# Sequence edits to a minibinder against an ArsR family transcriptional regulator

The target was an ArsR family transcriptional regulator from Methanomassiliicoccales.

Target sequence: MDARSISRVMNDDYCARMLVWAMEAPRTVAEMSNSLGIPISACYNRVHLLEGLDLMECVERRRSPSGKFIMVYSSRIRKATIFVDRGAMRVRLELNDGKVEDLPLLDADELL

Starting binder sequence: MKVAVASPEEAAKSWTKFIKVLREFVKESKSYSAIEISIDKGSGRLYLSIEEPEPDESDEEFAEQLESLMEELREAQ

Here is the predicted structure of the unmutated complex.
């Protein structure tokens, strides 16, 4: 898990809101889109990004009457902390398996 | 020390606002090394807490801005 990728998602309003919402309970993409007021295509893009970073995981697959799968997602984050240490921002992520990541939280300028 | 407990919906909507304000404070403050914003999965609730360091004259402006953020969170409830 690298600091640039994590900083991008923690600075992305949609990613941050989806992660927090999925911490409370497992959610479908449609539920996240509806509850948070985020366009559904943006939610799909962010879910795939968050899965690739191991921050979100599919915990259930439901088959709809049409035969398509509806995926249910949960945040792998148990606790997220943004803090300042000696003039620099950091993020600490505690995951559901007890793993802890402590990384610099880069500014948007530093990411471009 | 000040703590605001937000609903999951409010915490989700406010998280990046707090990051932005902390980033501005990093540019201005030399003595605020213990400020944290956290969201923690609890007994069916999410906690958003902000811990202030002890007051310092050089940090009075930061303390005022932090209080403004806490008030904004309370009003969102």
């Amino acid at each position: 898990m690298d600091a640039r990728s994590i900083s991008r998602v923690m600075n992305d309003d949609y990613c941050a809101r989806m992660l927090v919402w999925a911490m409370e309970a497992p959610r479908t993409v449609a539920e996240m889109s509806n509850s948070l007021g985020i366009p559904i295509s943006a939610c799909y893009n962010r879910v795939h990004l968050l899965e690739g970073l191991d921050l979100m995981e599919c915990v259930e697959r439901r088959r709809s009457p049409s035969g398509k799968f509806i995926m249910v997602y949960s945040s792998r984050i148990r606790k997220a902390t943004i803090f300042v240490d000696r003039g620099a921002m950091r993020v600490r992520l505690e995951l559901n398996d007890g793993k802890v990541e402590d990384l610099p939280l880069l500014d948007a300028d530093e990411l471009l | 020390m000040k703590v605001a407990v937000a609903s999951p919906e409010e915490a989700a909507k406010s998280w990046t606002k707090f990051i932005k304000v902390l980033r501005e404070f990093v540019k201005e403050s030399k003595s605020y090394s213990a400020i944290e914003i956290s969201i923690d999965k609890g007994s069916g609730r999410l906690y958003l807490s902000i811990e202030e360091p002890e007051p310092d004259e050089s940090d009075e402006e930061f303390a005022e801005q932090l209080e403004s953020l806490m008030e904004e969170l309370r009003e969102a409830q």

All structures, and the effects of all edits, were computed rather than measured.

## Trial 1: Ile37Val

Ile37Val left predicted affinity essentially flat, and the starting design remained the incumbent. Position 37, in the binder's second strand, made a backbone hydrogen bond with target Ile82 before and after the edit. Valine is shorter than isoleucine but also β-branched, which probably preserved the strand pairing. Binder Lys41 lost its packing against target Met23 at no evident cost.

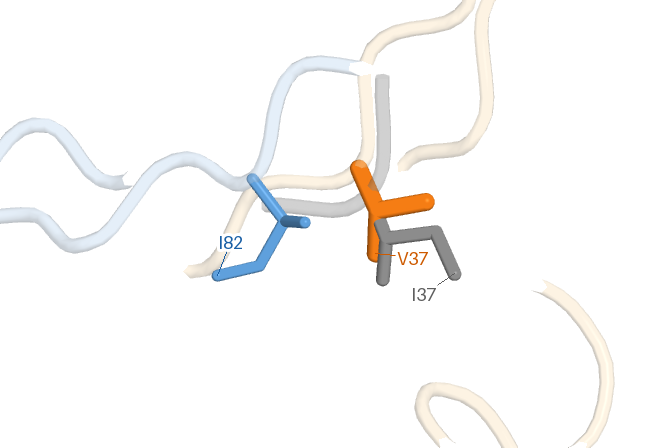
Ile37Val beside target Ile82, with the old side chain in gray, the new one in orange and target residues in blue. The close-ups each come from a single predicted structure, whose polar contacts are dashed; the text goes by what most predictions agree on, which may be fewer bonds.

## Trial 2: Ile35Ala

Relative to the incumbent, Ile35Ala was predicted to bind about the same, and it was not kept. Earlier in the same binder strand, alanine retained the backbone hydrogen bond that isoleucine had made with target Val84. The position thus appeared to contribute mainly through its backbone.

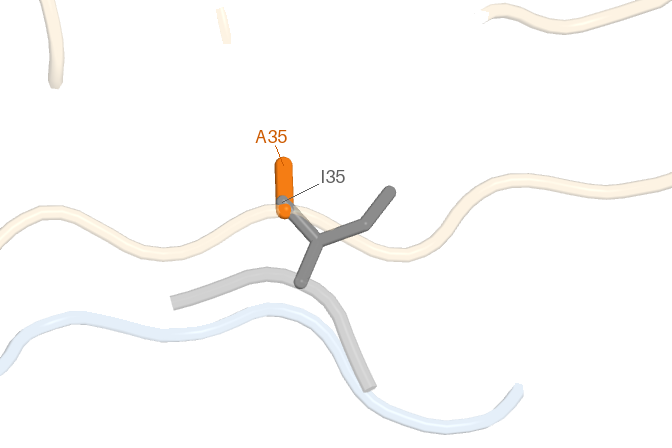
Ile35Ala, with no target residue near enough to be drawn.

## Trial 3: Arg23Asp + Glu36Gly + Lys41Met

The Arg23Asp + Glu36Gly + Lys41Met variant was modelled as on par with the incumbent and was set aside. In the binder's first helix, Asp23 still touched target Met89 but lacked arginine's hydrogen bond to target Asn11 and salt bridge with target Asp107. In the strand, Gly36 gave up glutamate's packing on target Thr81 and Phe83. In the following loop, Met41 kept contact with target Met23, gained target Val20, and switched backbone partner from target Arg78 to Ala80.

The strand had slipped by two residues, so that binder positions 37 and 39 now paired with target Val84 and Ile82, respectively. This alternative register may have offset the losses.

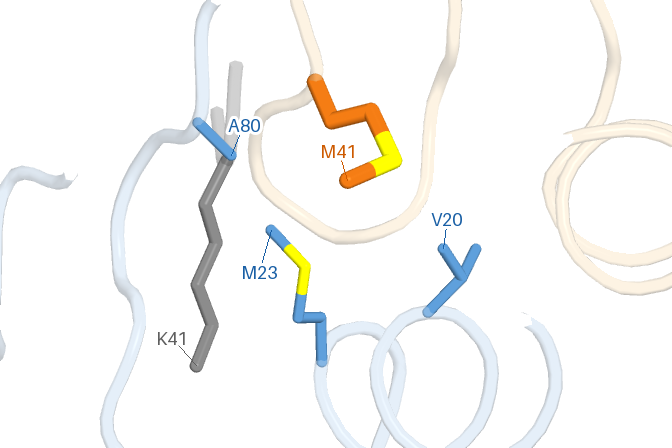
Lys41Met with target Val20, Met23 and Ala80, the old binder superimposed on the new pose.

## Trial 4: Glu9Val

Glu9Val produced no clear change in computed affinity and was not adopted. Glutamate in the binder's first helix had only grazed target Trp21, whereas valine packed against it. A nonpolar group suits an indole ring, but any gain may have been cancelled by the loss of the hydrogen bond between binder Arg23 and target Asn11.

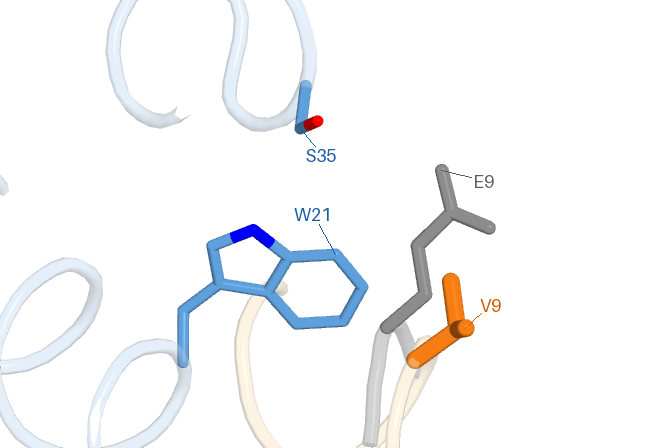
Ala-sized and larger neighbours aside, this view shows Glu9Val with target Trp21 and Ser35.

## Trial 5: Ala12Leu

Compared with the incumbent, Ala12Leu was expected to bind worse and was discarded. Alanine in the binder's first helix had rested against Arg17 and Val20 of a target helix. With leucine, the binder could not be placed reliably, suggesting that the helices met too closely to admit a larger side chain.

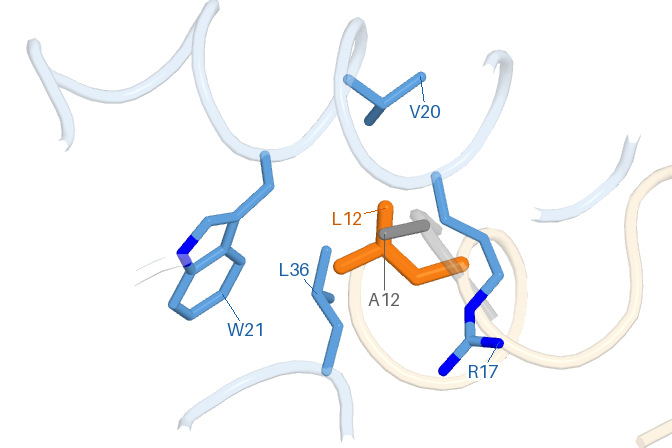
Ala12Leu with target Arg17, Val20, Trp21 and Leu36.

## Trial 6: Val3Ser + Ile37Val + Tyr47Glu

The Val3Ser + Ile37Val + Tyr47Glu variant was predicted to be a tighter binder and became the incumbent. Positions 3 and 47, in the binder's first and third strands, had no stable target contact before or after, and Val37 kept the backbone bond to target Ile82. In the binder helix, Leu22 gained packing on target Ile82 and Phe25 on target Val84, while Ile19 drew away from target Ile82.

Ile37Val alone had been neutral, so the gain presumably required at least one of the other edits, perhaps through a change in how the helix sat on the binder's sheet.

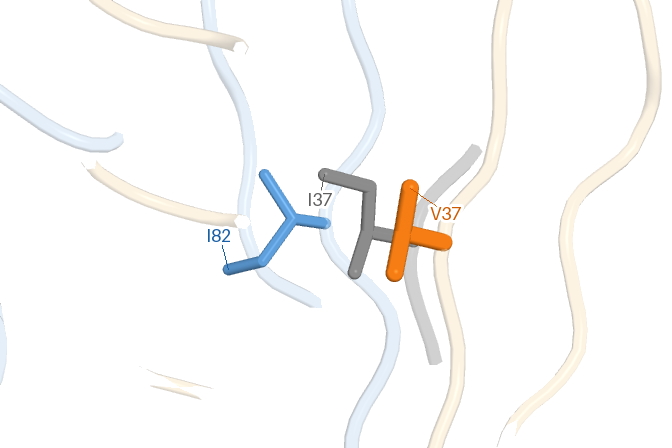
Ile37Val, one edit of this combination, beside target Ile82.

## Trial 7: Leu46Asn

Leu46Asn sent predicted affinity sharply down and was dropped. Leucine, in the loop before the binder's third strand, had packed on target Met23 and Glu24, and the variant yielded no dependable model of the complex. A smaller, polar amide was probably a poor cover for the methionine and the aliphatic part of the glutamate.

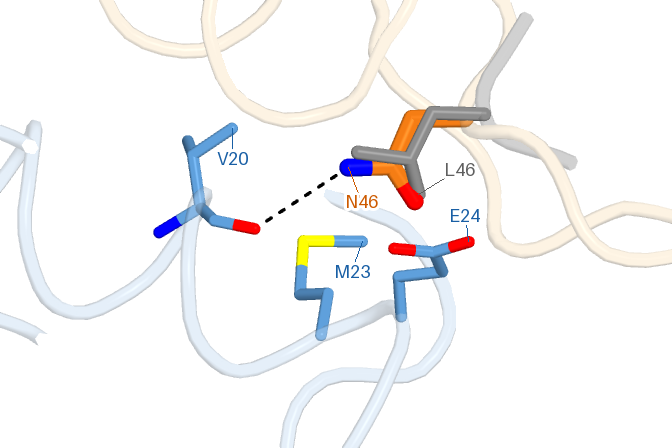
Leu46Asn with target Val20, Met23 and Glu24.

## Trial 8: Trp15Phe

Against the incumbent, Trp15Phe was computed to bind about equally well, and tryptophan was retained. From the binder's first helix, tryptophan had reached target Met10, Val20, Ala80 and Ile82, a hydrophobic patch spanning helices and strand. The smaller ring kept all of these except Met10. Binder Val26 left target Gly87, but new packing of binder Thr16 on target Ala16 and of binder Ile19 on target Ile82 may have compensated.

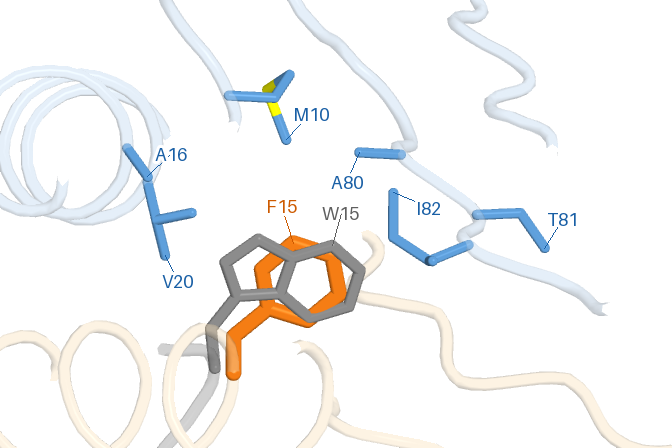
Trp15Phe with target Met10, Ala16, Val20, Ala80, Thr81 and Ile82.

## Trial 9: Ile19Arg

The Ile19Arg variant was modelled as binding more tightly and replaced the incumbent. Isoleucine in the binder's first helix had made only marginal contact with target Met10 and Ile82. Arginine packed on target Asn11 and Ile82, hydrogen-bonded to the backbone of target Met10 and Asn11, and formed a salt bridge with target Asp13. Its long aliphatic stem and charged tip plausibly suited this boundary between nonpolar and acidic surface.

Binder Lys20 also paired with target Asp13, and binder Trp15 reached target Thr81. These gains evidently outweighed the lost contacts of binder Leu22 and Phe25 with target Val84, and of binder Arg23 with target Asn11.

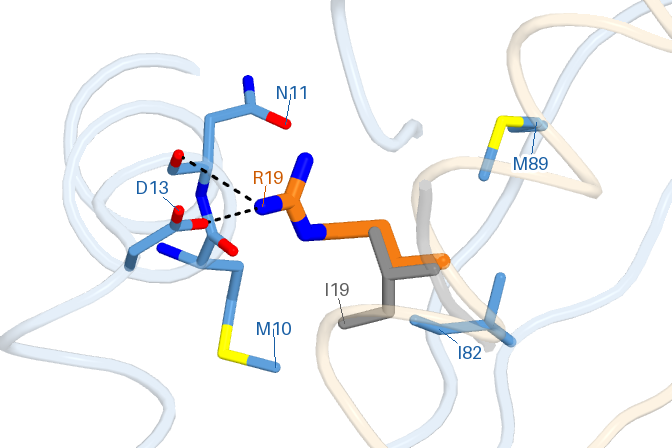
Ile19Arg with target Met10, Asn11, Asp13, Ile82 and Met89.

## Trial 10: Ala34Val

Ala34Val raised predicted affinity and was carried forward. In the loop entering the binder's second strand, alanine had only brushed target Val84, while valine packed on target Asp85. Binder Leu22 and Phe25 recovered their packing on target Val84, although binder Glu36 left target Thr81. The modest added bulk probably seated this end of the interface more snugly.

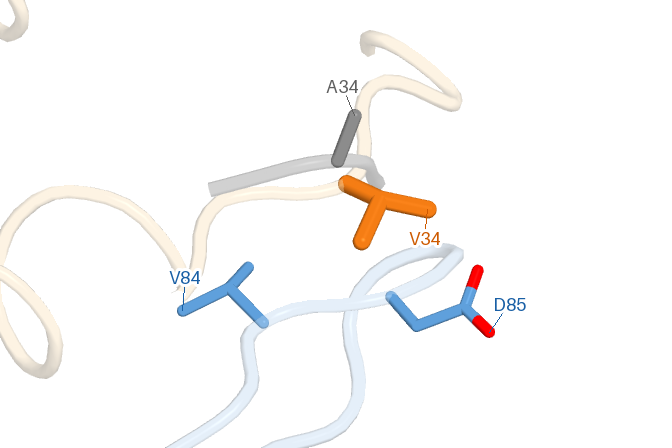
Ala34Val with target Val84 and Asp85.

## Trial 11: Pro8Ala

Relative to the incumbent, Pro8Ala was predicted to bind similarly and was not retained. Near the start of the binder's first helix, both residues packed on target Trp21 and Glu24. A small nonpolar side chain seemed sufficient, without the proline ring.

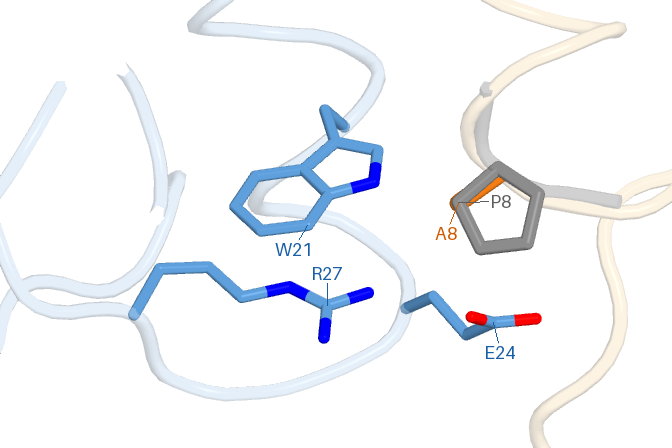
Pro8Ala with target Trp21, Glu24 and Arg27.

## Trial 12: Trp15Phe + Ser33Ala + Ser38Ala

The Trp15Phe + Ser33Ala + Ser38Ala variant was computed to bind far more loosely than the incumbent and was rejected. Binder Phe15 kept target Met10, Val20 and Ile82 but did not reach Ala80 or Thr81. Like the serines they replaced, binder Ala33 in the loop only skimmed target Val84 to Arg86, and Ala38 in the strand packed on target Thr81.

Binder Ala12 gained target Trp21, but binder Leu22, Phe25 and Val34 lost their packing on target Ile82, Val84 and Asp85, respectively. Contact with the target strand thus thinned, although this trial could not assign the effect to any one edit.

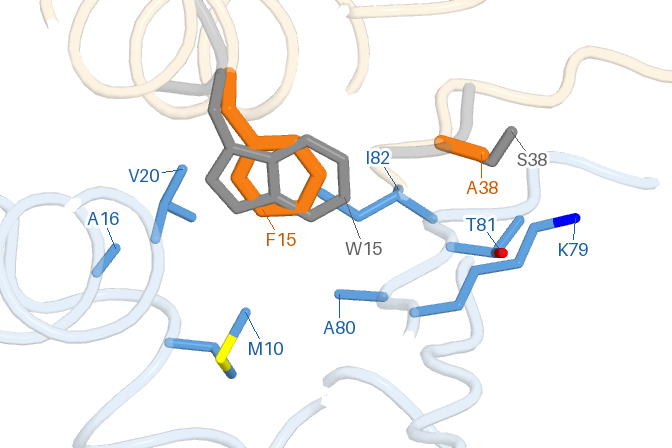
Trp15Phe and Ser38Ala with target residues including Met10, Val20, Ala80, Thr81 and Ile82.

## Trial 13: Pro8Ala + Arg19Leu + Ile39Leu

Pro8Ala + Arg19Leu + Ile39Leu lowered predicted affinity steeply, and the incumbent stood. No trustworthy arrangement of the complex emerged. Pro8Ala had been tolerated alone, which pointed toward the other edits or the combination. Leucine at binder position 19 could not reproduce arginine's polar bonds to target Met10, Asn11 and Asp13. Binder Ile39 had packed on target Val20 and Met23 while pairing with target Ala80, a strand site that leucine's different branching may have fitted poorly.

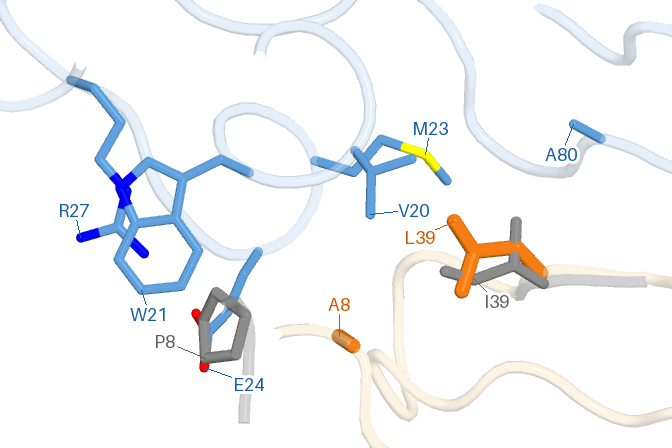
Ile39Leu and Pro8Ala with target Val20, Trp21, Met23, Glu24, Arg27 and Ala80.

## Trial 14: Arg23Ile + Ser38Ile + Lys41Gln

Compared with the incumbent, Arg23Ile + Ser38Ile + Lys41Gln was expected to bind far worse and was discarded. The binder's position on the target became uncertain. Binder Arg23 had packed on target Met89, bonded to the backbone of target Leu105 and Leu106, and formed a salt bridge with target Asp107, and isoleucine could supply none of those polar interactions. The other edits added bulk where binder Ser38 had met target Thr81 and removed the charge of binder Lys41, which had lain against target Met23 and Arg78. Their separate effects were unresolved.

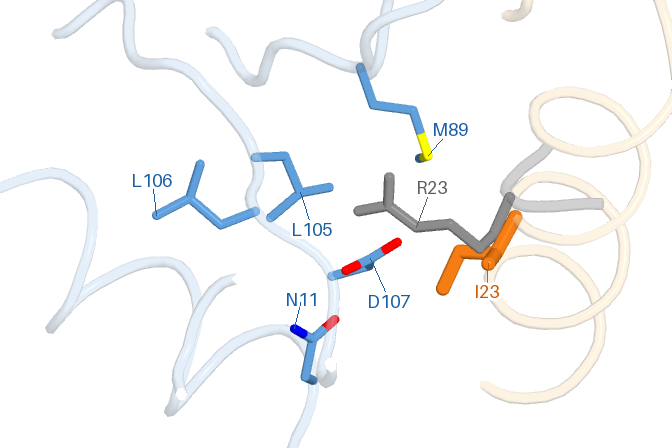
Arg23Ile with target Asn11, Met89, Leu105, Leu106 and Asp107.

## Trial 15: Val37Leu

The Val37Leu variant was predicted to be a much looser binder and was not kept. Leucine lost the backbone hydrogen bond to target Ile82 and only grazed target Ala80 and Thr81. Binder Glu36 regained target Thr81, but binder Thr16, Tyr32 and Val34 parted from target Arg17, Arg86 and Asp85, respectively. Because isoleucine and valine had both supported the pairing, β-branching, which favors an extended backbone, appeared to matter more than size.

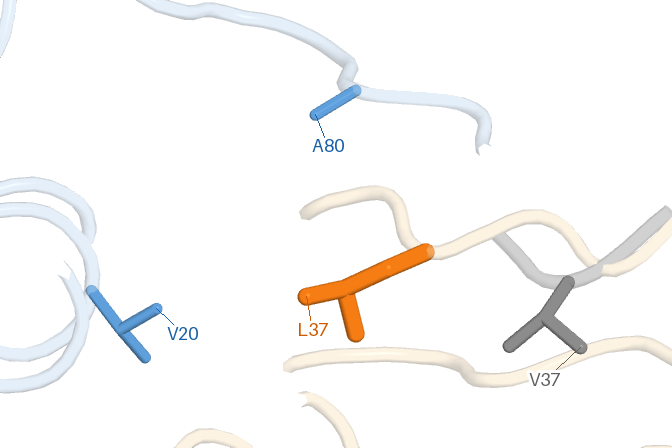
Val37Leu with target Val20 and Ala80, the old binder superimposed on the new pose.

## Trial 16: Arg23Tyr + Val34Lys + Arg45His

Arg23Tyr + Val34Lys + Arg45His caused a large fall in computed affinity and was rejected. Binder Tyr23 still packed on target Met89 and Asp107 but lacked arginine's salt bridge and hydrogen bonds to the target backbone. Binder Lys34 lost valine's packing on target Asp85, despite its complementary charge. In the later binder loop, His45 did not sustain arginine's salt bridge with target Glu24.

Binder Lys27 also lost its salt bridge with target Asp107. The combined loss of charge pairs probably contributed, though no edit was isolated.

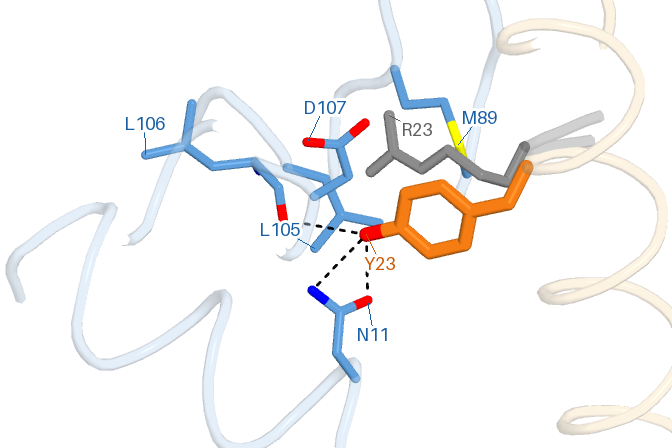
Arg23Tyr with target Asn11, Met89, Leu105, Leu106 and Asp107.

## Trial 17: Ala12Met + Phe25Val + Asp40Ser

Relative to the incumbent, Ala12Met + Phe25Val + Asp40Ser was predicted to bind far worse and was dropped. The complex could not be modelled with confidence. Methionine, like leucine earlier, may have crowded the spot where binder Ala12 met target Arg17 and Val20. Phe25Val shortened a helix residue that had packed on target Val84, and Asp40Ser removed a strand charge that had paired with target Arg78. Any of these could have contributed.

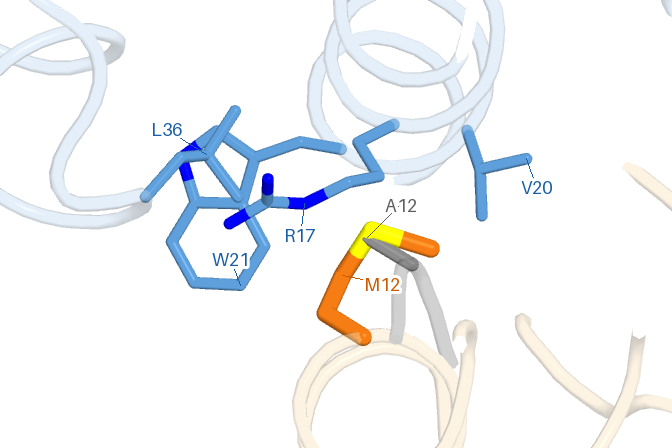
Ala12Met with target Arg17, Val20, Trp21 and Leu36.

## Trial 18: Gly44Lys

The Gly44Lys variant was modelled as a looser binder than the incumbent and was set aside. Both residues lay at the fringe of target Glu24, and lysine formed no salt bridge with it. The contacts did not explain the decline, though the binder loop may have depended on glycine's backbone flexibility.

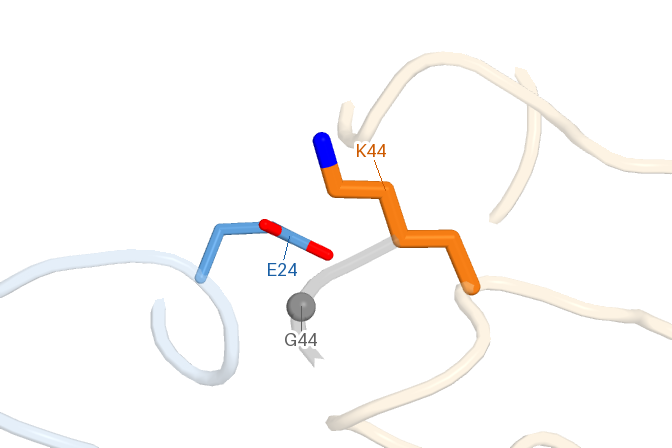
Gly44Lys near target Glu24, the old binder superimposed on the new pose.

## Trial 19: Trp15Phe

Trp15Phe, applied to the current incumbent, reduced predicted affinity greatly and was not adopted. Phenylalanine kept target Met10, Val20, Ala80 and Ile82 but lost Thr81. Binder Lys27, Tyr32 and Val34 separated from target Asp107, Arg86 and Asp85, respectively. New contacts, including a backbone bond from binder Ser33 to target Val84, apparently did not compensate.

The same edit had been neutral in trial 8, before Ile19Arg and Ala34Val were incorporated. The need for the larger ring therefore seemed to depend on the surrounding design, and this edit may have accounted for much of the decline in trial 12.

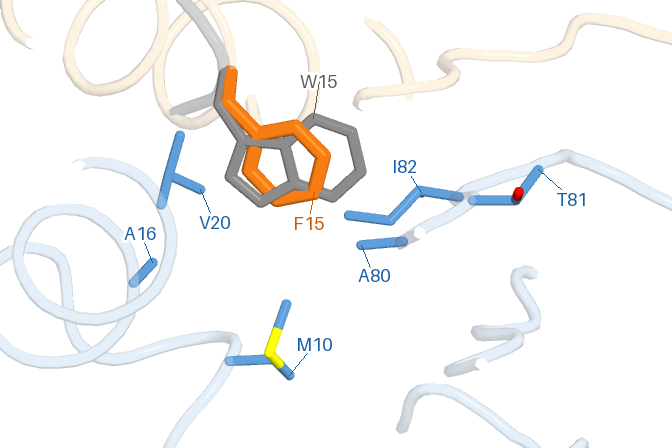
Trp15Phe in the later design, with target Met10, Ala16, Val20, Ala80, Thr81 and Ile82.

## Final design and target preferences

The best design came from trial 10 and carried Val3Ser + Ile19Arg + Ala34Val + Ile37Val + Tyr47Glu. It was predicted to bind far better than the starting design, with a confidently modelled interface.

Final binder sequence: MKSAVASPEEAAKSWTKFRKVLREFVKESKSYSVIEVSIDKGSGRLELSIEEPEPDESDEEFAEQLESLMEELREAQ

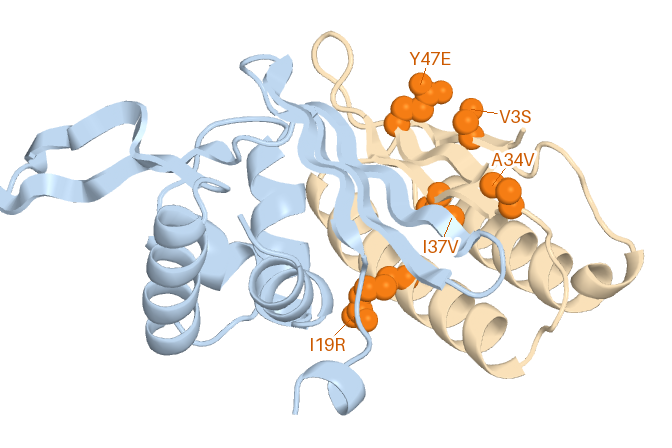
The final complex, with the target in pale blue, the binder in pale orange and side chains that differ from the start as orange spheres.

The predictions favored a binder strand paired along the target's strand, with binder positions 35, 37, 39 and 41 bonded to the backbone of target Val84, Ile82, Ala80 and Arg78. Position 37 preferred a β-branched residue, position 35 tolerated alanine, and valine at position 34 improved the adjoining packing.

They also favored nonpolar cover: binder Trp15 over the patch around target Met10, Val20 and Ile82, binder Leu22 and Phe25 against target Val84, and binder Ile39 and Leu46 against target Met23. Small residues suited binder position 12, facing target Arg17 and Val20, and position 8, facing target Trp21.

Around this core, the models favored complementary charge, most clearly binder Arg19 at target Asp13. Binder Lys20 shared that partner, while binder Arg23 and Lys27 met target Asp107, binder Arg45 met target Glu24, and binder Asp40 met target Arg78, although these pairs were not tested singly. The predictions argued against bulk at binder position 12, leucine at 37, lysine at 44, asparagine at 46 and, in the final setting, a smaller ring at 15.